# Fitting a helical minibinder to an aphid protein

A tryptophan, with a second tryptophan right beside it, marks one edge of a binding site on the zinc finger MYM-type protein 1-like from Aphis craccivora. The rest of the site is largely helical, with hydrophobic side chains interspersed among polar ones. A 63-residue minibinder lays two helices across this surface.

Target sequence, possibly one domain of the protein: MSDTTKKCIESVSFFGLLNAIAVFVRESYLRMNKWETTSKFKFISVIGETRWWAKDRCVSKIFGSYNNPKDSLFVDIIQTLHEIYITDTFVPDVRFKAKTYIDALLKYETIVMSQIYLQMFASTTSLSLYLQTNGMDILRAYKMVKHTINTLENQSRNSEQVICVSDQFVCWANELF

Starting binder: QKKKKDLSKFISSFFKLLVEMFRKLEKFIEEGLKKRGDDDDDDEIEIREFRRLFFRFFNDFVR

Co-folded model of the target and the binder:
Amino acid sequence: MSDTTKKCIESVSFFGLLNAIAVFVRESYLRMNKWETTSKFKFISVIGETRWWAKDRCVSKIFGSYNNPKDSLFVDIIQTLHEIYITDTFVPDVRFKAKTYIDALLKYETIVMSQIYLQMFASTTSLSLYLQTNGMDILRAYKMVKHTINTLENQSRNSEQVICVSDQFVCWANELF
Amino acid sequence: QKKKKDLSKFISSFFKLLVEMFRKLEKFIEEGLKKRGDDDDDDEIEIREFRRLFFRFFNDFVR
């Protein structure tokens, strides 16, 4: 893998970033209070050891769905981190961390990774949910696996769609900040 | 322009790796279906193993 490709593949840290932000806000009463005064929605859950369908919900809450970022928590999370950054009662280390998380969330590569995972989860969520049901039929699961393979193959051939949706997310976010 | 082309190649490779993972799951089910004796208990054991294998693979992939 080239150094350029490695920089574009910061996916190793994508869920690490989301979890770090969740922990950062949740571990302090004062930081959770900033969230509660900024947003009327429930804050994201810690996702480090959670099952992957919980990771699906987390990414969807933060980044929204395809072409529908307005219901996402992305702006509220950025605004909460910004309020922590500009509030002098927080110590400098905490304020710097908040700024670092803002910068990480605003990276184009982070947005691209979010859209990749949103599409992956959209392609795999029905199978994941079915696997959790009692009385699962193995033949139906087999057919769902084959369907999932076909969907993912189509997406591997349509990578420009992910870039397009990522650009649209960036345009939407820029209009709000 | 070159950066977006590199991202496009990365995205395509990401989904191709997912396809490879699901093809391994497909093979597992195919082999299980060939070996079972048409007993309902065999179905429940196979379901339990398929569920476990799926979540292990996918958790490793999204880690």

Every structure and binding effect described here is inferred by computation, not measured. Each mutant is built on the running best, initially the starting binder, and compared with it. Replacements are always in the binder.

## Along both helices

Glu26Lys + Glu46Asp is predicted to be neutral. On the first helix, Lys26 keeps the glutamate's contacts with target Tyr142 and Ile149 and also reaches Lys146, perhaps because both side chains offer a hydrocarbon stem. Position 46, on the second helix, has no lasting contact with either acid in place. The starting binder remains the running best.

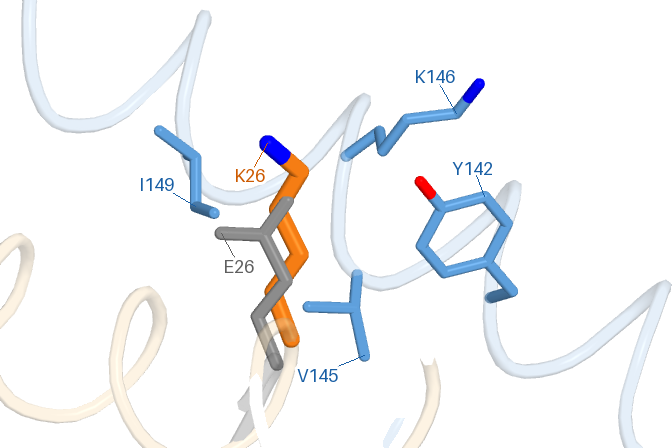
Glu26Lys, with the old side chain in gray, the new one in orange, and target Tyr142, Val145, Lys146 and Ile149 in blue. In every panel, a dashed line is a polar contact in that particular model; the text counts only contacts that most of the models share.

Phe14Leu + Arg51Ile underperforms in silico and is dropped. Phe14 spans target Ile116, Tyr117 and Met120, whereas leucine reaches only Ile116. Arg51 hydrogen-bonds to the backbone of target Leu131 and Thr133, which an isoleucine side chain cannot do, and Ile51 instead rests against Leu131 and Met136. Either loss could be responsible.

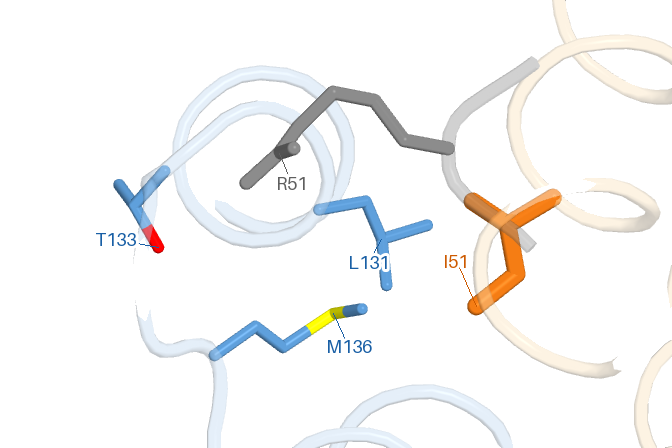
Arg51Ile beside target Leu131, Thr133 and Met136.

With Ile29Leu, predicted affinity rises. Isoleucine at this first-helix position touches target Ile138 and Tyr142, and leucine keeps both while adding Ala141 and Val145. The side chains are the same size, but leucine branches farther from the backbone, which probably suits both this hydrophobic patch and the binder's helix. This mutant becomes the running best.

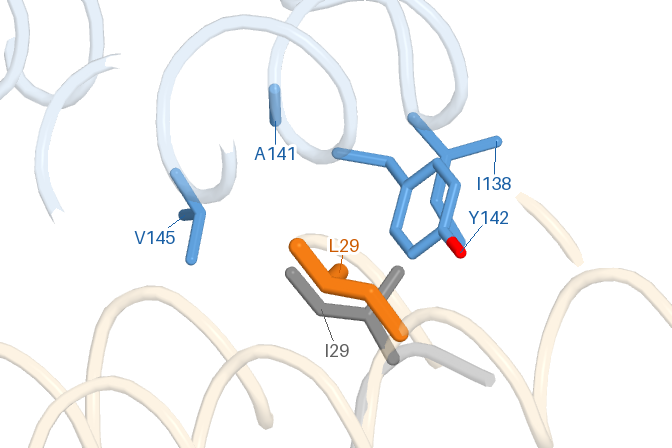
Ile29Leu among target Ile138, Ala141, Tyr142 and Val145.

## The middle of the first helix and the tail

Phe22Arg + Asn59Gln + Arg63Trp is predicted to be strongly deleterious and is discarded. In the running best, Phe22 sits among target Thr124, Leu127, Thr148, Ile149 and Leu152, while Asn59 and the backbone of Arg63 hydrogen-bond to the target backbone at Trp52 and Val12, respectively. The mutant cannot be placed reliably, so its contacts are unknown. Burying a charge at position 22 is a plausible cause, though it is not tested alone.

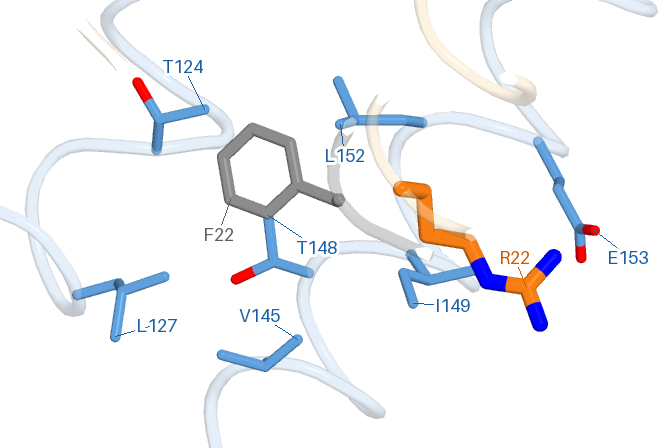
Phe22Arg, overlaid on the earlier design's pose, near target Thr124, Leu127, Thr148, Ile149 and Leu152.

Predicted affinity falls sharply with Leu18Ile + Leu29Val + Arg63Ala, and none is kept. Ile18 still meets target Met120 and Leu152, but the shorter Val29 loses target Ala141 and Val145, and Ala63 gives up the backbone bond to target Val12. Isoleucine and valine also branch next to the backbone, so they may make the first helix less stable.

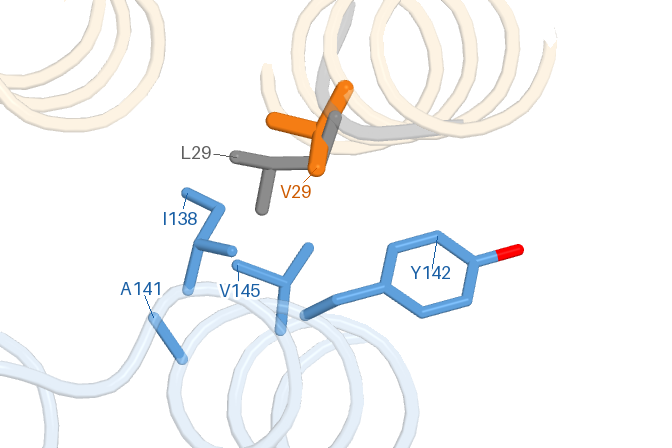
Leu29Val with target Ile138, Ala141, Tyr142 and Val145.

Leu17Pro + Arg23Phe underperforms in silico, leaving the running best unchanged. Phe23 lies against target Ile149 and Glu153 but cannot form arginine's salt bridge to the latter. Leu17 has no persistent contact, and Pro17 only grazes target Lys7. Proline lacks the backbone hydrogen that a helix needs, so the cost may lie within the binder itself.

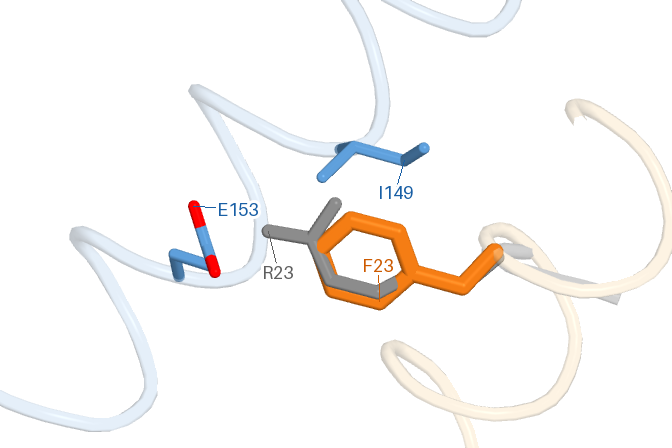
Arg23Phe next to target Ile149 and Glu153.

Lys4Gly + Phe22Met leaves predicted affinity about level and is not adopted. Near the binder's N-terminus, glycine forfeits a salt bridge to target Asp167 and just brushes Ile163. Met22 retains target Thr148 and Ile149 and gains Val145, while losing Thr124, Leu127 and Leu152.

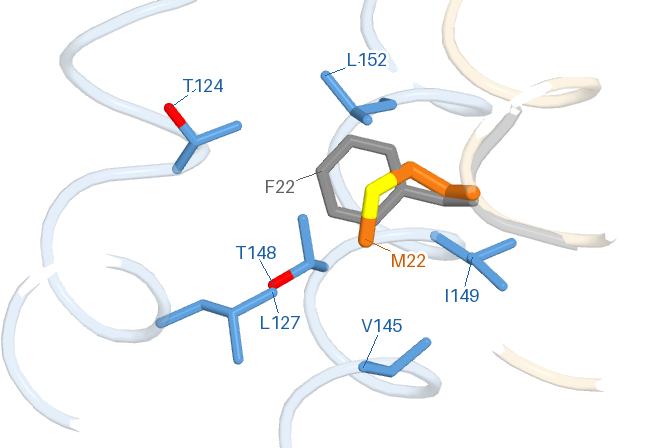
Phe22Met amid target Thr124, Leu127, Val145, Thr148, Ile149 and Leu152.

Phe22Met alone is predicted to be neutral too, with the same shift in contacts. A flexible hydrophobic chain seems an adequate substitute for the ring, and comparison with the previous mutant suggests that the Lys4 salt bridge adds little. The running best keeps Phe22.

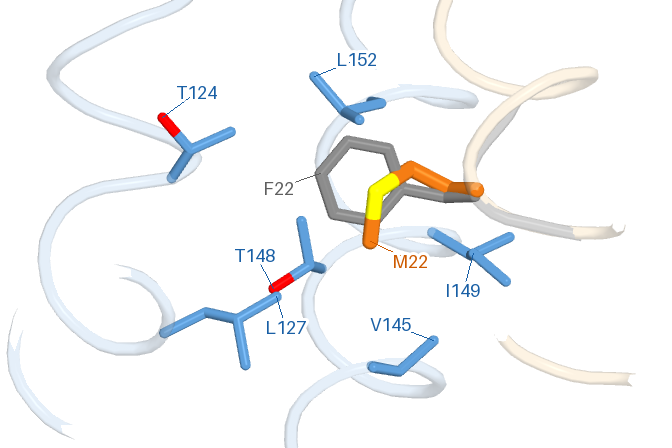
Phe22Met as a single replacement, with target Thr124, Leu127, Val145, Thr148, Ile149 and Leu152.

## From target Trp52 toward Ile138

Lys3Ser + Phe58Leu outperforms the running best in silico, and both replacements are carried forward. Ser3 loses the lysine's salt bridge to target Glu109. On the second helix, Phe58 touches target Trp52, Met120, Phe121 and Thr124, while leucine keeps only Trp52. Nearby, binder Phe55 gains target Ser128. A smaller residue might let the helix settle, but the contacts do not really explain the gain.

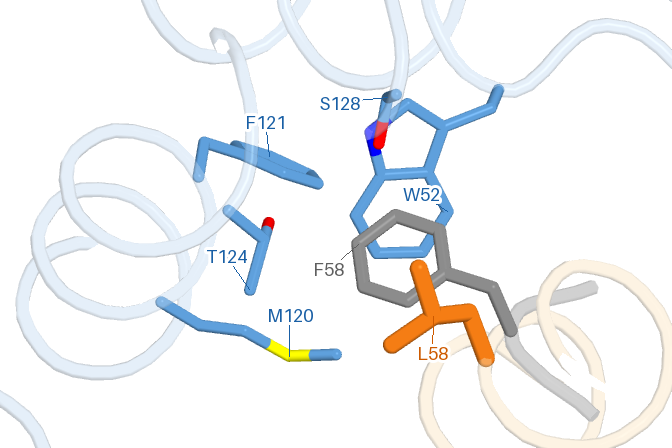
Phe58Leu near target Trp52, Met120, Phe121, Thr124 and Ser128.

For Arg23Asp + Phe50Tyr + Arg63Glu, predicted affinity falls steeply, and the mutant is set aside. Asp23 loses the salt bridge to target Glu153 and brings a like charge into its neighborhood. Phe50 nestles against target Leu131 and Val145, whereas Tyr50 finds no stable contact, possibly because its hydroxyl suits that nonpolar spot poorly. Position 63, previously free, now skims target Val12 and Lys55. Binder Glu30 also loses its hydrogen bond to target Tyr142.

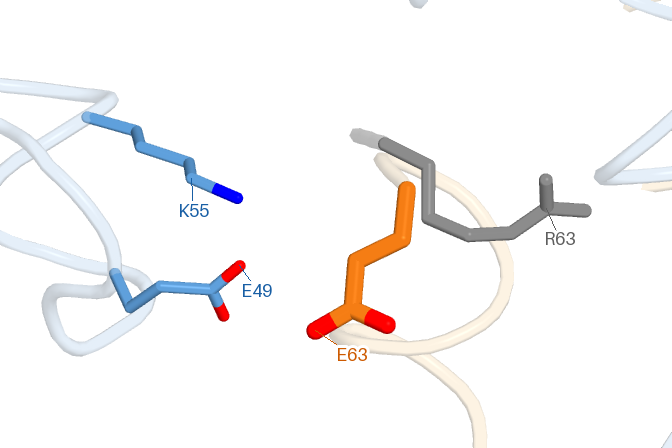
Arg63Glu with target Glu49 and Lys55.

Phe50Met is predicted to be deleterious, so the ring stays. Methionine holds on to target Leu131 but trades Val145 for Met136 and Ala141, and binder Leu29 slips off target Ile138. Since this replacement comes alone, it suggests that being hydrophobic is not enough here and that the shape of the phenyl ring matters.

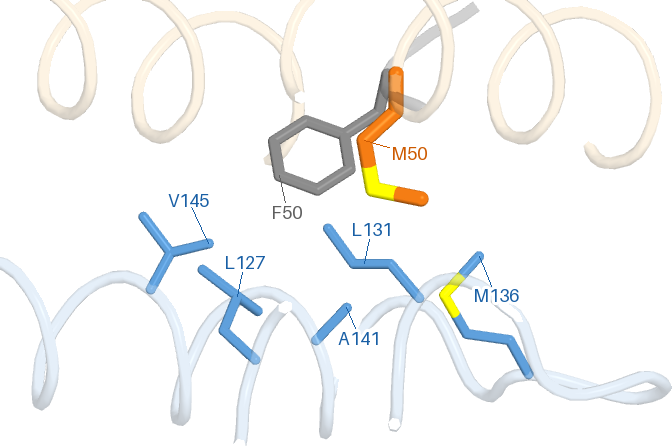
Phe50Met among target Leu127, Leu131, Met136, Ala141 and Val145.

Leu18Phe + Glu46Lys + Phe50Asp underperforms in silico and is not retained. Phe18 keeps target Met120 but leaves Leu152 for Ile116 and Tyr117, and Lys46 loses a faint contact with target Ile138. Asp50 no longer engages target Leu131 or Val145. A short, charged side chain is probably a poor match for them, although the other replacements may share the blame.

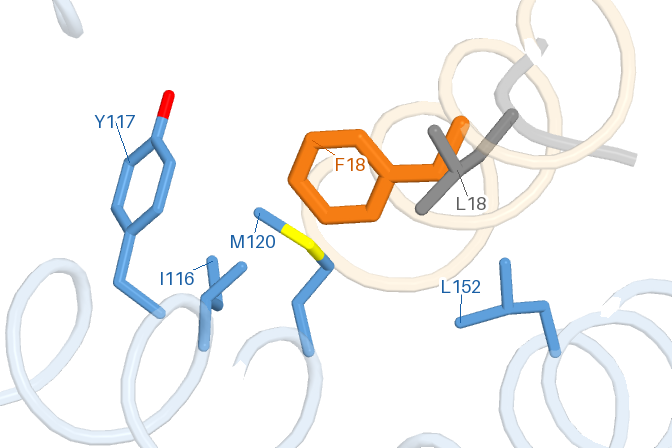
Leu18Phe beside target Ile116, Tyr117, Met120 and Leu152.

Arg23Ala + Leu29Phe + Arg36Met brings a large fall in predicted affinity and is rejected. Ala23 cannot pair with target Glu153, and in the binder's connecting loop, Met36 exchanges a salt bridge to target Asp137 for contact with Ile138. Phe29 keeps target Ile138, Ala141 and Tyr142 but loses Val145. The ring may be too bulky, but its effect cannot be separated from the lost charges.

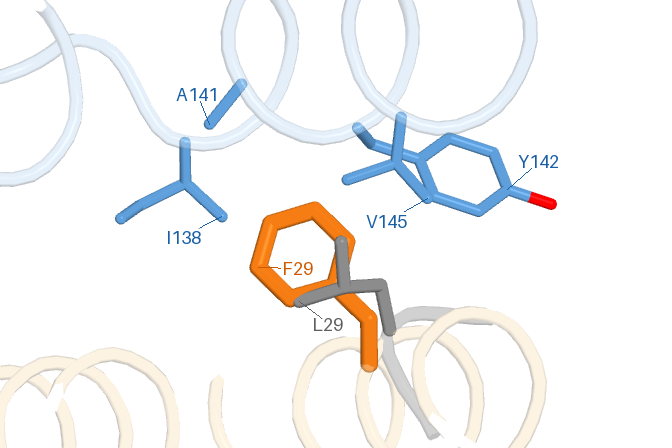
Leu29Phe against target Ile138, Ala141, Tyr142 and Val145.

## Around target Ile116 and Glu153

Phe15Tyr makes little difference to predicted affinity and is not taken forward. This first-helix ring stays against target Ile116, Gln119, Leu152, Gln155 and Ser156, though it loses Met120. Its new hydroxyl hydrogen-bonds to target Gln119 and the backbone of Ile116. Those bonds may only repay the cost of taking the hydroxyl out of water.

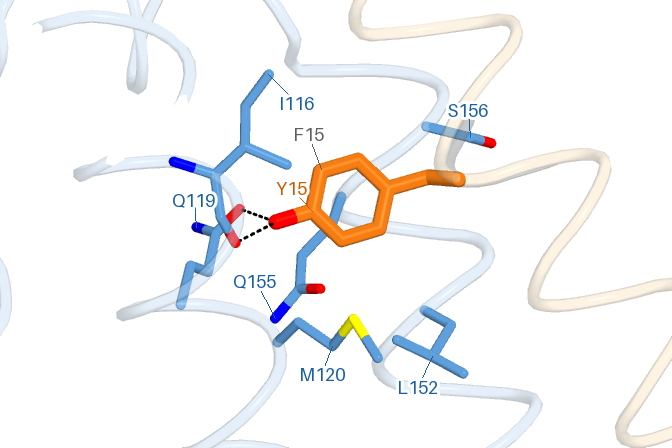
Phe15Tyr surrounded by target Ile116, Gln119, Met120, Leu152, Gln155 and Ser156.

Arg23Ile is predicted to be neutral, and arginine stays. Isoleucine gives up the salt bridge to target Glu153 and makes only glancing contact with Ile149. The bridge therefore looks dispensable, and its loss alone is unlikely to explain the earlier mutants that altered position 23.

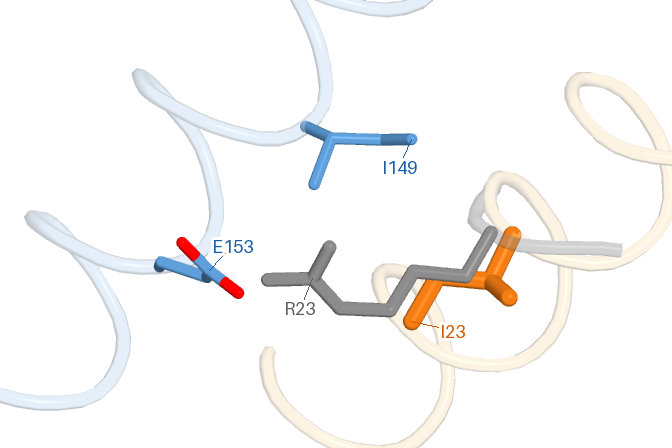
Arg23Ile alongside target Ile149 and Glu153.

Phe14Thr performs on a par with the running best in silico and does not replace it. The ring's contacts with target Ile116, Tyr117 and Met120 shrink to a light touch on Ile116. There may be compensation, as binder Phe61 gains target Tyr117 and binder Asn59 bonds to the backbone of target Trp52. This tolerance casts some suspicion on Arg51Ile in the earlier pairing with Phe14Leu.

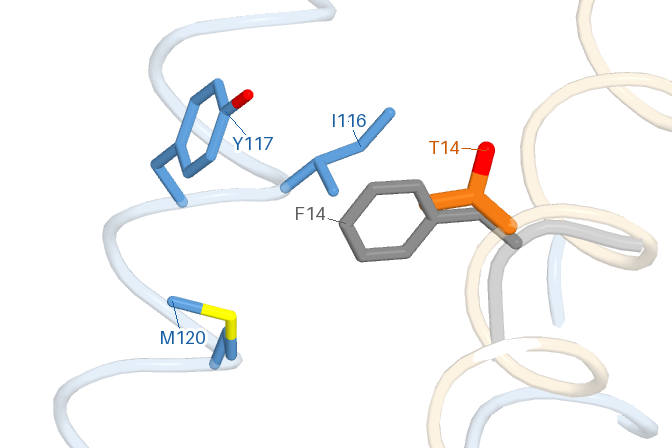
Phe14Thr near target Ile116, Tyr117 and Met120.

## Around target Ser128 and Ser159

Leu17Ala + Phe54Tyr + Arg63Gln is predicted to be beneficial and becomes the running best. On the second helix, Tyr54 preserves the ring's contacts with target Leu127, Ser128 and Leu131 and adds hydrogen bonds to Ser128 and the backbone of Thr124. Position 17 remains clear of the target, while Gln63 now brushes target Lys55. The new bonds are an appealing explanation, but no mutant isolates them.

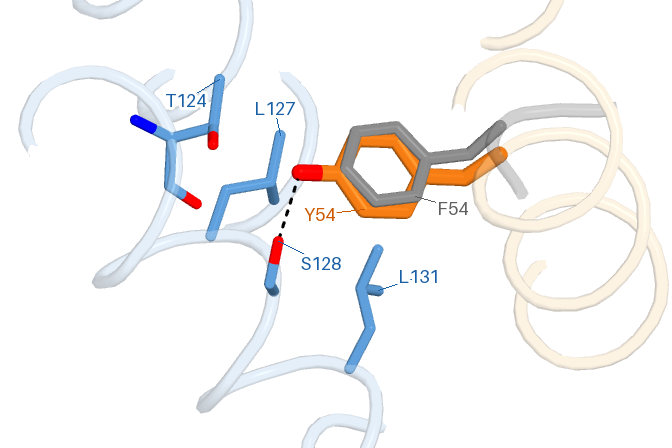
Phe54Tyr with target Thr124, Leu127, Ser128 and Leu131.

With Ser8Glu + Phe15Tyr, predicted affinity is essentially unchanged, and neither is kept. Glu8 retains the backbone hydrogen bond to target Ser159 but swaps serine's side-chain bond for packing against Ser159 and Glu160. Tyr15 again bonds to target Gln119 and the Ile116 backbone, and again no net benefit appears.

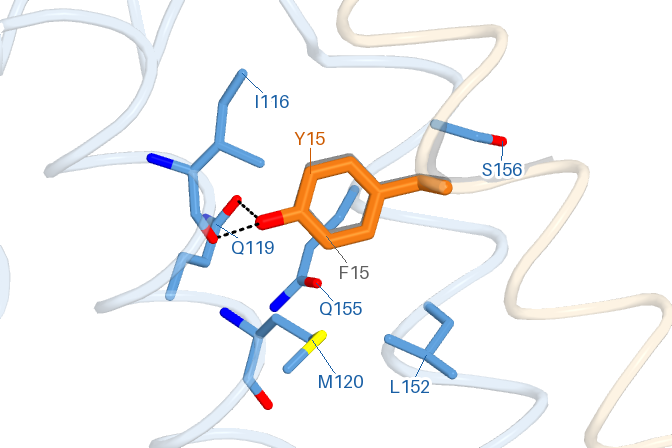
Phe15Tyr among target Ile116, Gln119, Met120, Leu152, Gln155 and Ser156.

## The whole interface

The best design overall carries Lys3Ser + Leu17Ala + Ile29Leu + Phe54Tyr + Phe58Leu + Arg63Gln. It far outperforms the starting binder in silico, and its interface is modelled with confidence.

Final binder: QKSKKDLSKFISSFFKALVEMFRKLEKFLEEGLKKRGDDDDDDEIEIREFRRLYFRFLNDFVQ

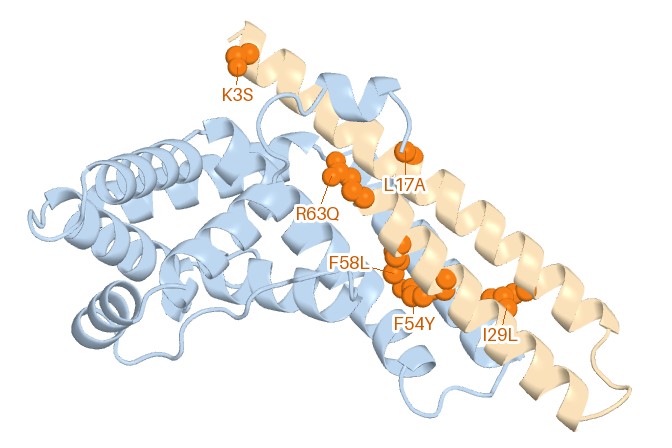
The final complex, with the target in pale blue, the binder in pale orange and side chains that differ from the start as orange spheres.

The predictions favor a long hydrophobic face with closely fitted side chains at positions 29 and 50. Leucine is preferred at 29, against target Ile138, Ala141, Tyr142 and Val145, and phenylalanine at 50, against target Leu131 and Val145. Single replacements support both. Tyrosine at 54, bonding to target Thr124 and Ser128, and leucine at 58, beside target Trp52, are also favored, though only as parts of combined mutants.

Binder Ile11, Phe15, Leu18, Phe22 and Phe55 supply much of the remaining modelled packing. Position 15 accepts tyrosine, position 22 accepts methionine, and position 14 can shrink to threonine. The salt bridges from positions 3, 4 and 23 appear optional, and extra hydrogen bonds do not always raise predicted affinity.

The predictions disfavor methionine at 50. With less certainty, since these come bundled with other replacements, they also argue against aspartate or tyrosine at 50, arginine at 22, valine or phenylalanine at 29, and proline within the first helix.